The target is a DNA repair protein from Pedobacter sp. BAL39, or possibly a single domain of it.

Target sequence: MNIGDKFYKIPEIKLMYNPRVKASDRPKVGNAKETYKIFIQDWNRHKIYLIEQFKILLIDKRMSVLGIVTIGSGGLDGVYVDPKMVFAPAIISGASAIVLAHNHPSGEVTPSPADIKLTNDLVTLGEILHVKVLDHLIVTRGHYFSFIDNQLIKY

The site is a largely helical surface with a hydrophobic center and a charged rim. The binder set against it is a helical minibinder of 88 residues.

Starting binder sequence: DDDDEDDEEAERLFLMLLDVLDFLMEVLEEILENSDDDDDDEELRARLKSVFRKYDPVEDLREEWKKSRKDGGPDSLSEFLKDFIRDQ

Here is the predicted structure of the unmutated complex.
Amino acid sequence: MNIGDKFYKIPEIKLMYNPRVKASDRPKVGNAKETYKIFIQDWNRHKIYLIEQFKILLIDKRMSVLGIVTIGSGGLDGVYVDPKMVFAPAIISGASAIVLAHNHPSGEVTPSPADIKLTNDLVTLGEILHVKVLDHLIVTRGHYFSFIDNQLIKY
Amino acid sequence: DDDDEDDEEAERLFLMLLDVLDFLMEVLEEILENSDDDDDDEELRARLKSVFRKYDPVEDLREEWKKSRKDGGPDSLSEFLKDFIRDQ
């Protein structure tokens, strides 16, 4: 039975990781470029220019990718991403960390004040819940903005 | 003043945390209700209960805050949470 079928309230986890792949061949989330590649491979190439989507990458203690969850669709300006929809799949899957990502259909990667506020809230909640928010990426098909690389998240 | 804004922010964050944990409790309860058919689900139920116990820190935080207030600690929940986060 698919766990998503049993619990309609939790966003479906898209499994990107095959456990048969050797640990040395597994995707790692050591920097923004690596996480960007994983996100953009998953991101629908047509929707990235049409709608905003907010996604999280689920990461285990070994920094290997467990899966990707699409948390919401629609504009991020003034749109509240619900923290329980972020942390529930992370906690239930056994993730120790997550990376946040969203796109702007315009192709602009500059974070809004709302993006920064949301990120700060999720970082604080993640520290308490022991699900570390490693970064937040704003993505396009050609490039990205990393909160960590731009000093908007400090650890 | 600036202190009032800090208290409101901490209370907002605490309520967000409670919302997360309440939702996780609902999920656990649904799992337990839907897996009552027999012993086949016993291992799954035990695993999920163990996961929930791992993520019940907010009830502990409420109790720690209540104790702290009795011992002369901060009356403000926001001040307590700031100290708790800093000490992690």

The binder's first helix supplies most of the starting interface. Its M16, L17 and V20 cover a patch formed by target P83, L125, I128 and L129, while its F23 and L24 meet target A88. At one end, binder E9 and R12 form salt bridges with target K117 and D121; toward the other, the helix passes target F7, K9 and I10. Nothing here has been measured: every structure and outcome comes from a model that predicts protein structures. Each candidate is made from, and compared with, the best design so far, called the working design.

The first candidate carries the binder replacements F23->I and L61->A, and it comes out far behind in the prediction. In the starting design, F23 rests among target K9, I10, K84, M85 and A88, whereas L61, on the second helix, has no consistent partner on the target. The model cannot place the candidate reliably. Isoleucine may fill the space of the ring poorly, or alanine may weaken the binder's own fold, and the two effects cannot be separated.

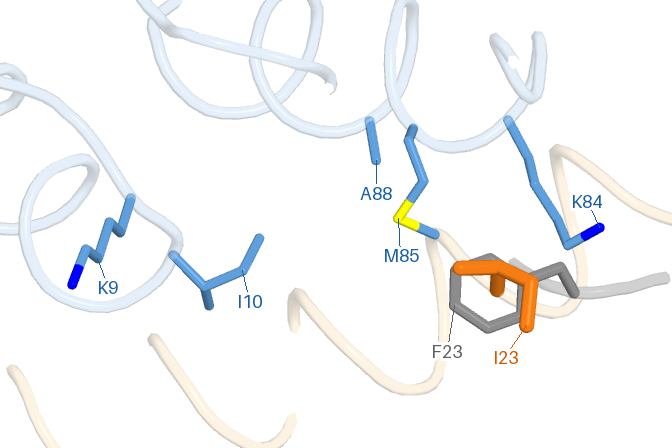
Binder F23->I beside target K9, I10, K84, M85 and A88, with the old side chain in gray, the new one in orange and target residues in blue. Only one of the repeated predictions is pictured each time, with dashes for its possible hydrogen bonds; a bond that most other predictions lack is treated as absent in the text.

With L17->F and E26->F, the binder is predicted to bind more weakly. Leucine 17 lies against target L125, I128 and L129, and the bulkier phenylalanine loses L125. At position 26, a salt bridge to target K9 gives way to packing against target E12. Binder V27 gains a contact with target I92, but this apparently does not make up for the losses.

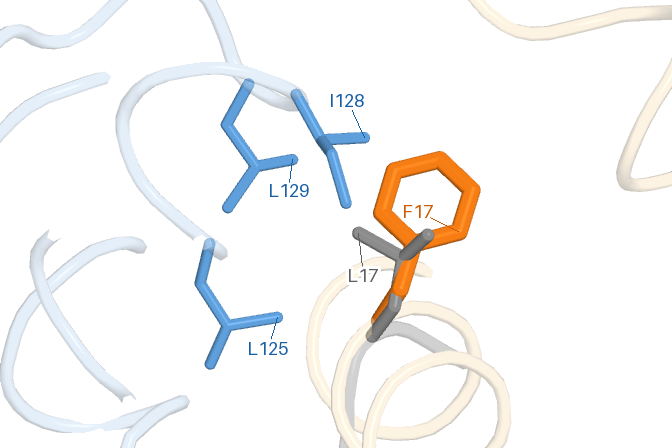
Binder L17->F with target L125, I128 and L129.

The combination of R12->M, E26->R and V51->I is expected to hurt. Binder R12 loses its salt bridge to target D121, E26 loses its bridge to target K9, and neither new side chain finds a lasting contact. Position 51 only grazes target I91 in either form, and the binder shifts on the site. Lost charge pairing is a plausible cause, especially as arginine at 26 would tend to repel the lysine that glutamate attracts.

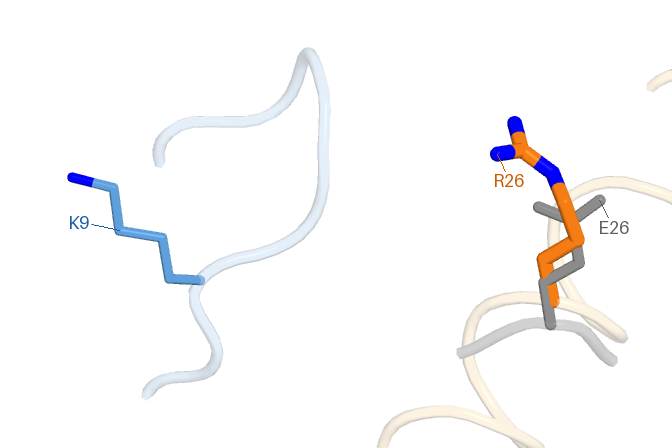
Binder E26->R with target K9.

Next come V20->I and L24->T, which together come out ahead in the prediction. Isoleucine, one carbon larger than valine, keeps the contacts with target P83, K84 and L129 and also reaches F87 and L125. Threonine 24 retains target A88 and adds I91 and I92. Elsewhere, binder V27 gains target I92, while M16 leaves target D121 and E30 loses its packing against target F7. A fuller fit at 20 and a shorter side chain at 24 may seat the helix better on the hydrophobic center, though neither can be credited alone. Both replacements enter the working design.

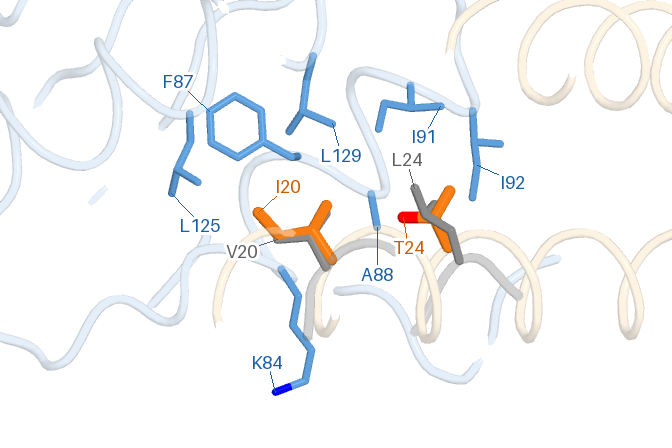
Binder V20->I and L24->T among target K84, F87, A88, I91, I92, L125 and L129.

A candidate with F23->M and I85->M is expected to be a weaker binder than this new working design. Methionine 23 still meets target K84, M85 and A88 but lacks the ring's contacts with K9 and I10, and binder I31 parts from target F7. On the third helix, methionine 85 reaches target I128, which the isoleucine of the working design does not steadily touch. The result suggests that a flexible chain is an incomplete substitute for the broad, rigid ring at 23.

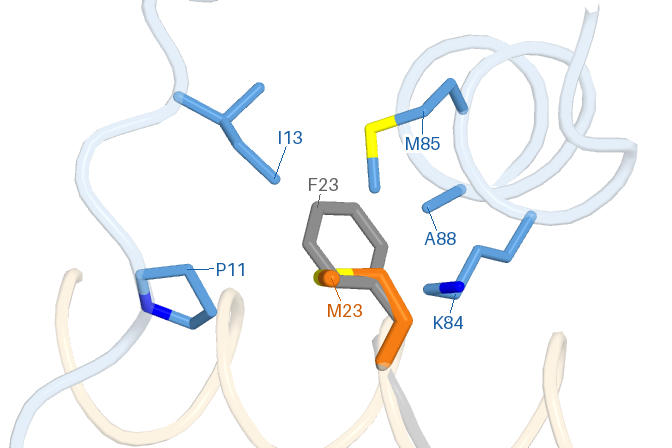
Binder F23->M near target P11, I13, K84, M85 and A88, with the old binder superimposed on the new pose.

The pair L28->N and I31->V comes out behind in the prediction. In the working design, L28 lies against target I92, which the polar asparagine only brushes. Valine 31 preserves the contact with target F7. The contacts therefore point to lost hydrophobic cover on I92, although the smaller side chain at 31 may contribute.

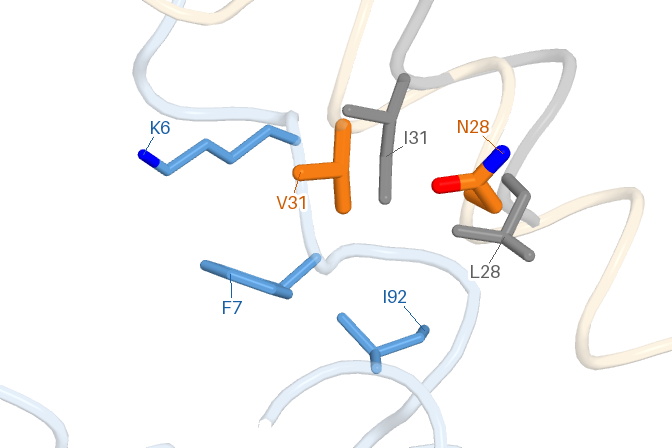
Binder L28->N and I31->V with target K6, F7 and I92.

When L17->E and I20->R are made together, the candidate is predicted to bind far more weakly. The original side chains share target L125 and L129, with L17 also touching I128 and I20 also touching P83, K84 and F87. No dependable arrangement of the complex emerges after the change. Burying a charge means stripping away its water, and this mostly nonpolar patch probably offers little in return.

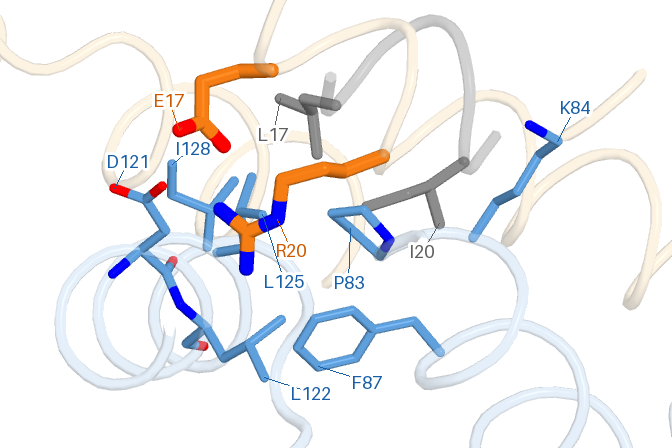
Binder L17->E and I20->R, overlaid on the working design's pose, near target P83, K84, F87, D121, L125 and I128.

Making F23->S along with I31->V is expected to hurt. The small, polar serine keeps only target K84, giving up K9, I10, M85 and A88. Valine 31 also loses steady contact with target F7. Since the same valine holds that contact when paired with L28->N, removing the ring may loosen this whole end of the helix.

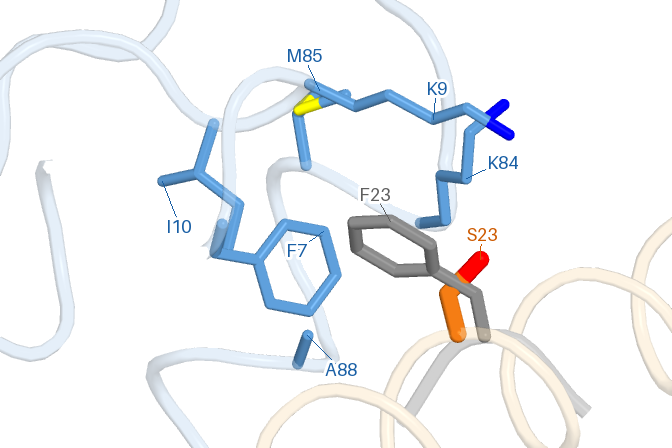
Binder F23->S with target F7, K9, I10, K84, M85 and A88.

The candidate bearing L17->Q and R47->S falls far behind in the prediction. In the working design, L17 sits on target L125, I128 and L129, and R47 reaches from the second helix to form a hydrogen bond with the backbone of target I92. The candidate's placement is too uncertain for new contacts to be read. Glutamine is neutral, so polarity even without charge may be costly at 17, but the lost arginine could also be responsible.

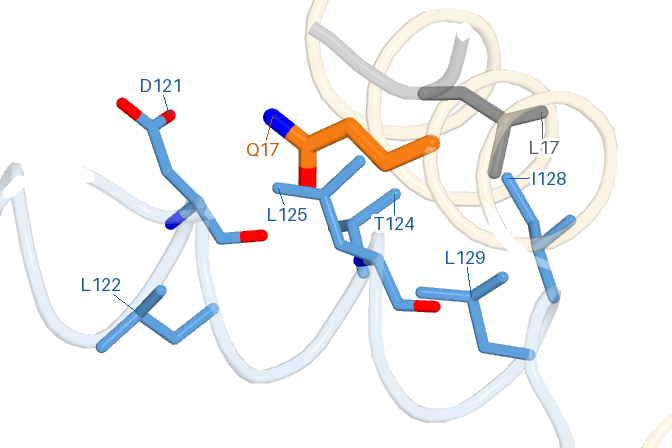
Binder L17->Q, overlaid on the working design's pose, near target D121, L122, T124, L125, I128 and L129.

Replacements I20->E and F23->R give what is expected to be a much weaker binder. Between them, I20 and F23 cover the target from L125 and L129 across to M85 and A88, and with both charged the model finds no convincing way to dock the binder. Target K84 might look like a partner for glutamate, but it already pairs with binder D19, and the other neighbors of position 20 are nonpolar. Loss of hydrophobic packing is the likely explanation.

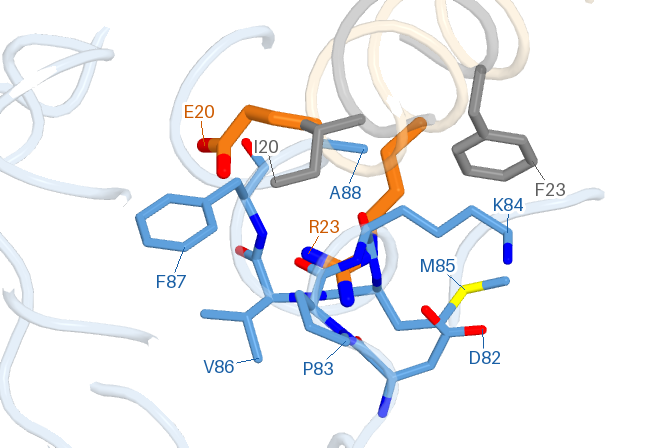
Binder I20->E and F23->R, overlaid on the working design's pose, along target D82 through A88.

With L28->K and I31->N, weaker binding is predicted. Lysine 28 still lies against target I92, presumably through its hydrocarbon stem, but asparagine 31 does not keep isoleucine's hold on target F7. The binder shifts, and its distant L13 loses target D121. As with L28->N and I31->V, making this end of the helix less hydrophobic seems to carry a cost.

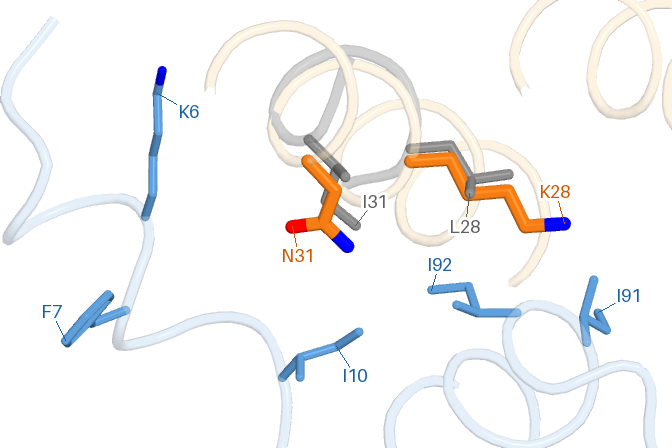
Binder L28->K and I31->N with target K6, F7, I10, I91 and I92.

The set V27->Q, E30->Q and Y55->A comes out about level in the prediction. Valine 27 fits against target F7, I10 and I92, whereas glutamine merely skims K9, I10 and I92. Position 30 stays in marginal contact with target Y8. On the second helix, alanine 55 gives up tyrosine's contact with target I91, and L44 gains one with target M1. The lost contacts may be minor or may be offset by the new one. The working design is kept.

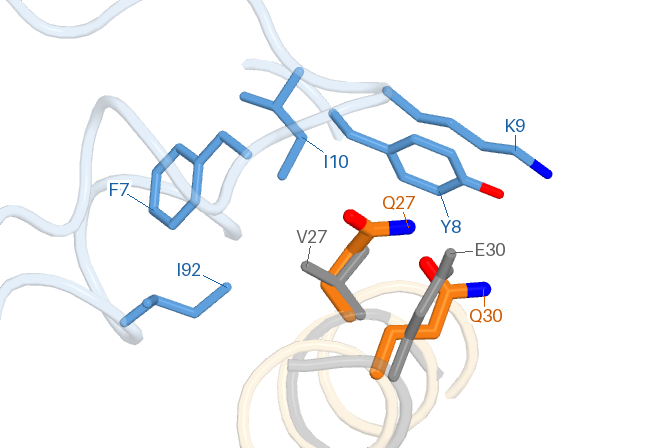
Binder V27->Q and E30->Q with target F7, Y8, K9, I10 and I92.

Pairing Y55->A with I85->V is expected to make little difference. Position 55 again loses target I91, and neither isoleucine nor valine at binder position 85 engages the target consistently. This second result supports the inference that the tyrosine contributes little. Neither replacement is carried forward.

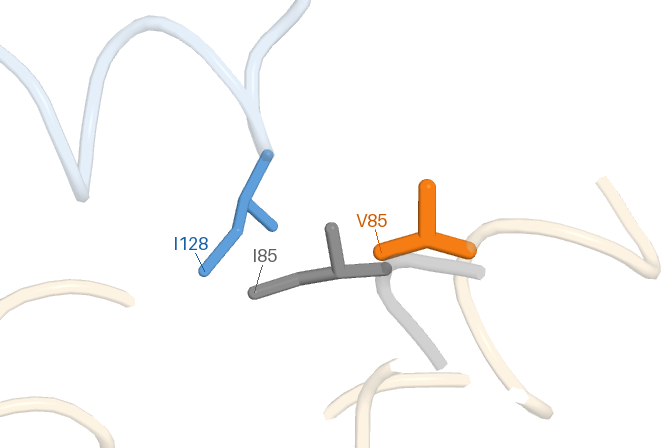
Binder I85->V with target I128.

A candidate combining L13->F, F23->D and R47->S is predicted to bind much more weakly. It alters the side chain lying on target D121, puts a short acid where the ring covers target M85 and A88, and removes the arginine that bonds to the backbone of target I92. The model gives no trustworthy complex. Both F23->D and R47->S are suspects in light of earlier candidates, and a role for L13->F cannot be excluded.

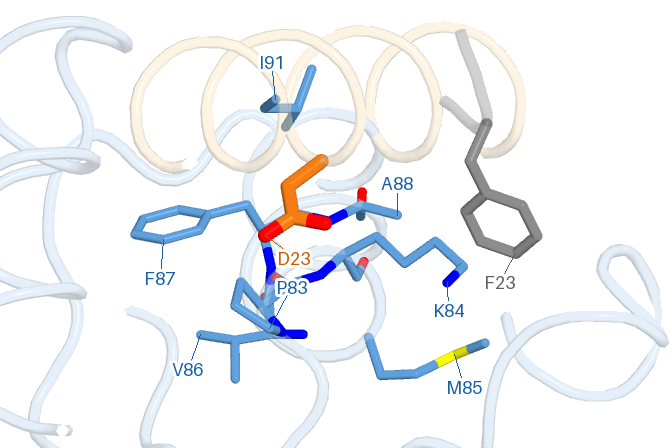
Binder F23->D, overlaid on the working design's pose, near target P83 through A88 and I91.

With I31->M, S78->K and R86->D, the binder is predicted to bind more tightly. Its pose shifts, and position 31 exchanges target F7 for I92, where the longer, flexible methionine joins binder T24, V27 and L28. Fuller enclosure of that hydrophobic side chain may account for the gain. Positions 78 and 86, on the third helix, have no stable target contact before or after, so contacts cannot explain any part they play. All three replacements are carried forward.

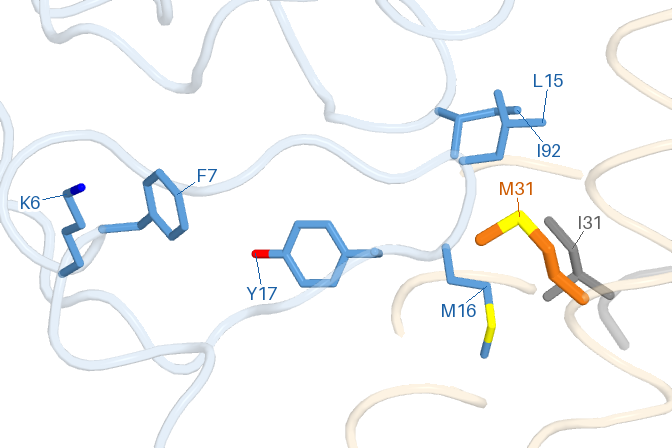
Binder I31->M with target K6, F7, L15, M16, Y17 and I92.

This working design is the best overall, carrying V20->I, L24->T, I31->M, S78->K and R86->D. It comes out far ahead of the starting design in the prediction, and its interface is modelled with confidence.

Final binder sequence: DDDDEDDEEAERLFLMLLDILDFTMEVLEEMLENSDDDDDDEELRARLKSVFRKYDPVEDLREEWKKSRKDGGPDSLKEFLKDFIDDQ

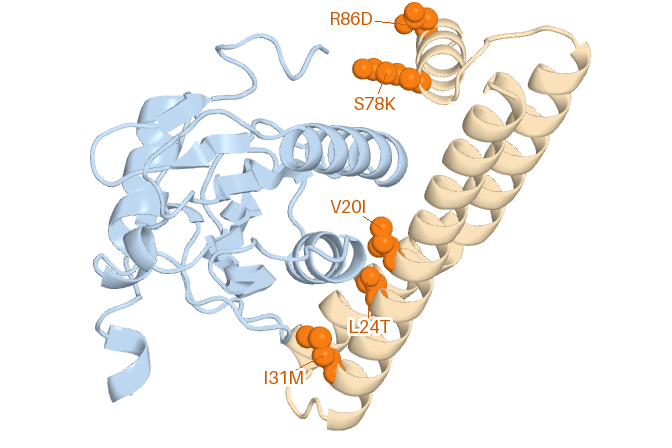
The whole final complex, with the target in pale blue, the binder in pale orange and side chains that differ from the start as orange spheres.

Against this target, the predictions favor a helix with a continuous, mostly hydrophobic face. Its center is aliphatic, with leucine at binder position 17 on target L125, I128 and L129, isoleucine at 20 reaching target F87, and M16 alongside. Phenylalanine is favored at 23, over target K84, M85 and A88: every candidate that replaces it falls behind, though always with other changes present. Farther along, a compact threonine at 24 and nonpolar leucine and methionine at 28 and 31 gather around target I92, whose backbone accepts a hydrogen bond from binder R47.

The favored designs keep their salt bridges at the rim, where binder E9, R12 and D19 pair with target K117, D121 and K84, respectively. Binder positions 27, 30 and 55 appear more tolerant of change. The combinations to avoid, by these predictions, are those that put polar or charged side chains at 17, 20 or 23, make 28 and 31 polar, or remove R12, E26 or R47.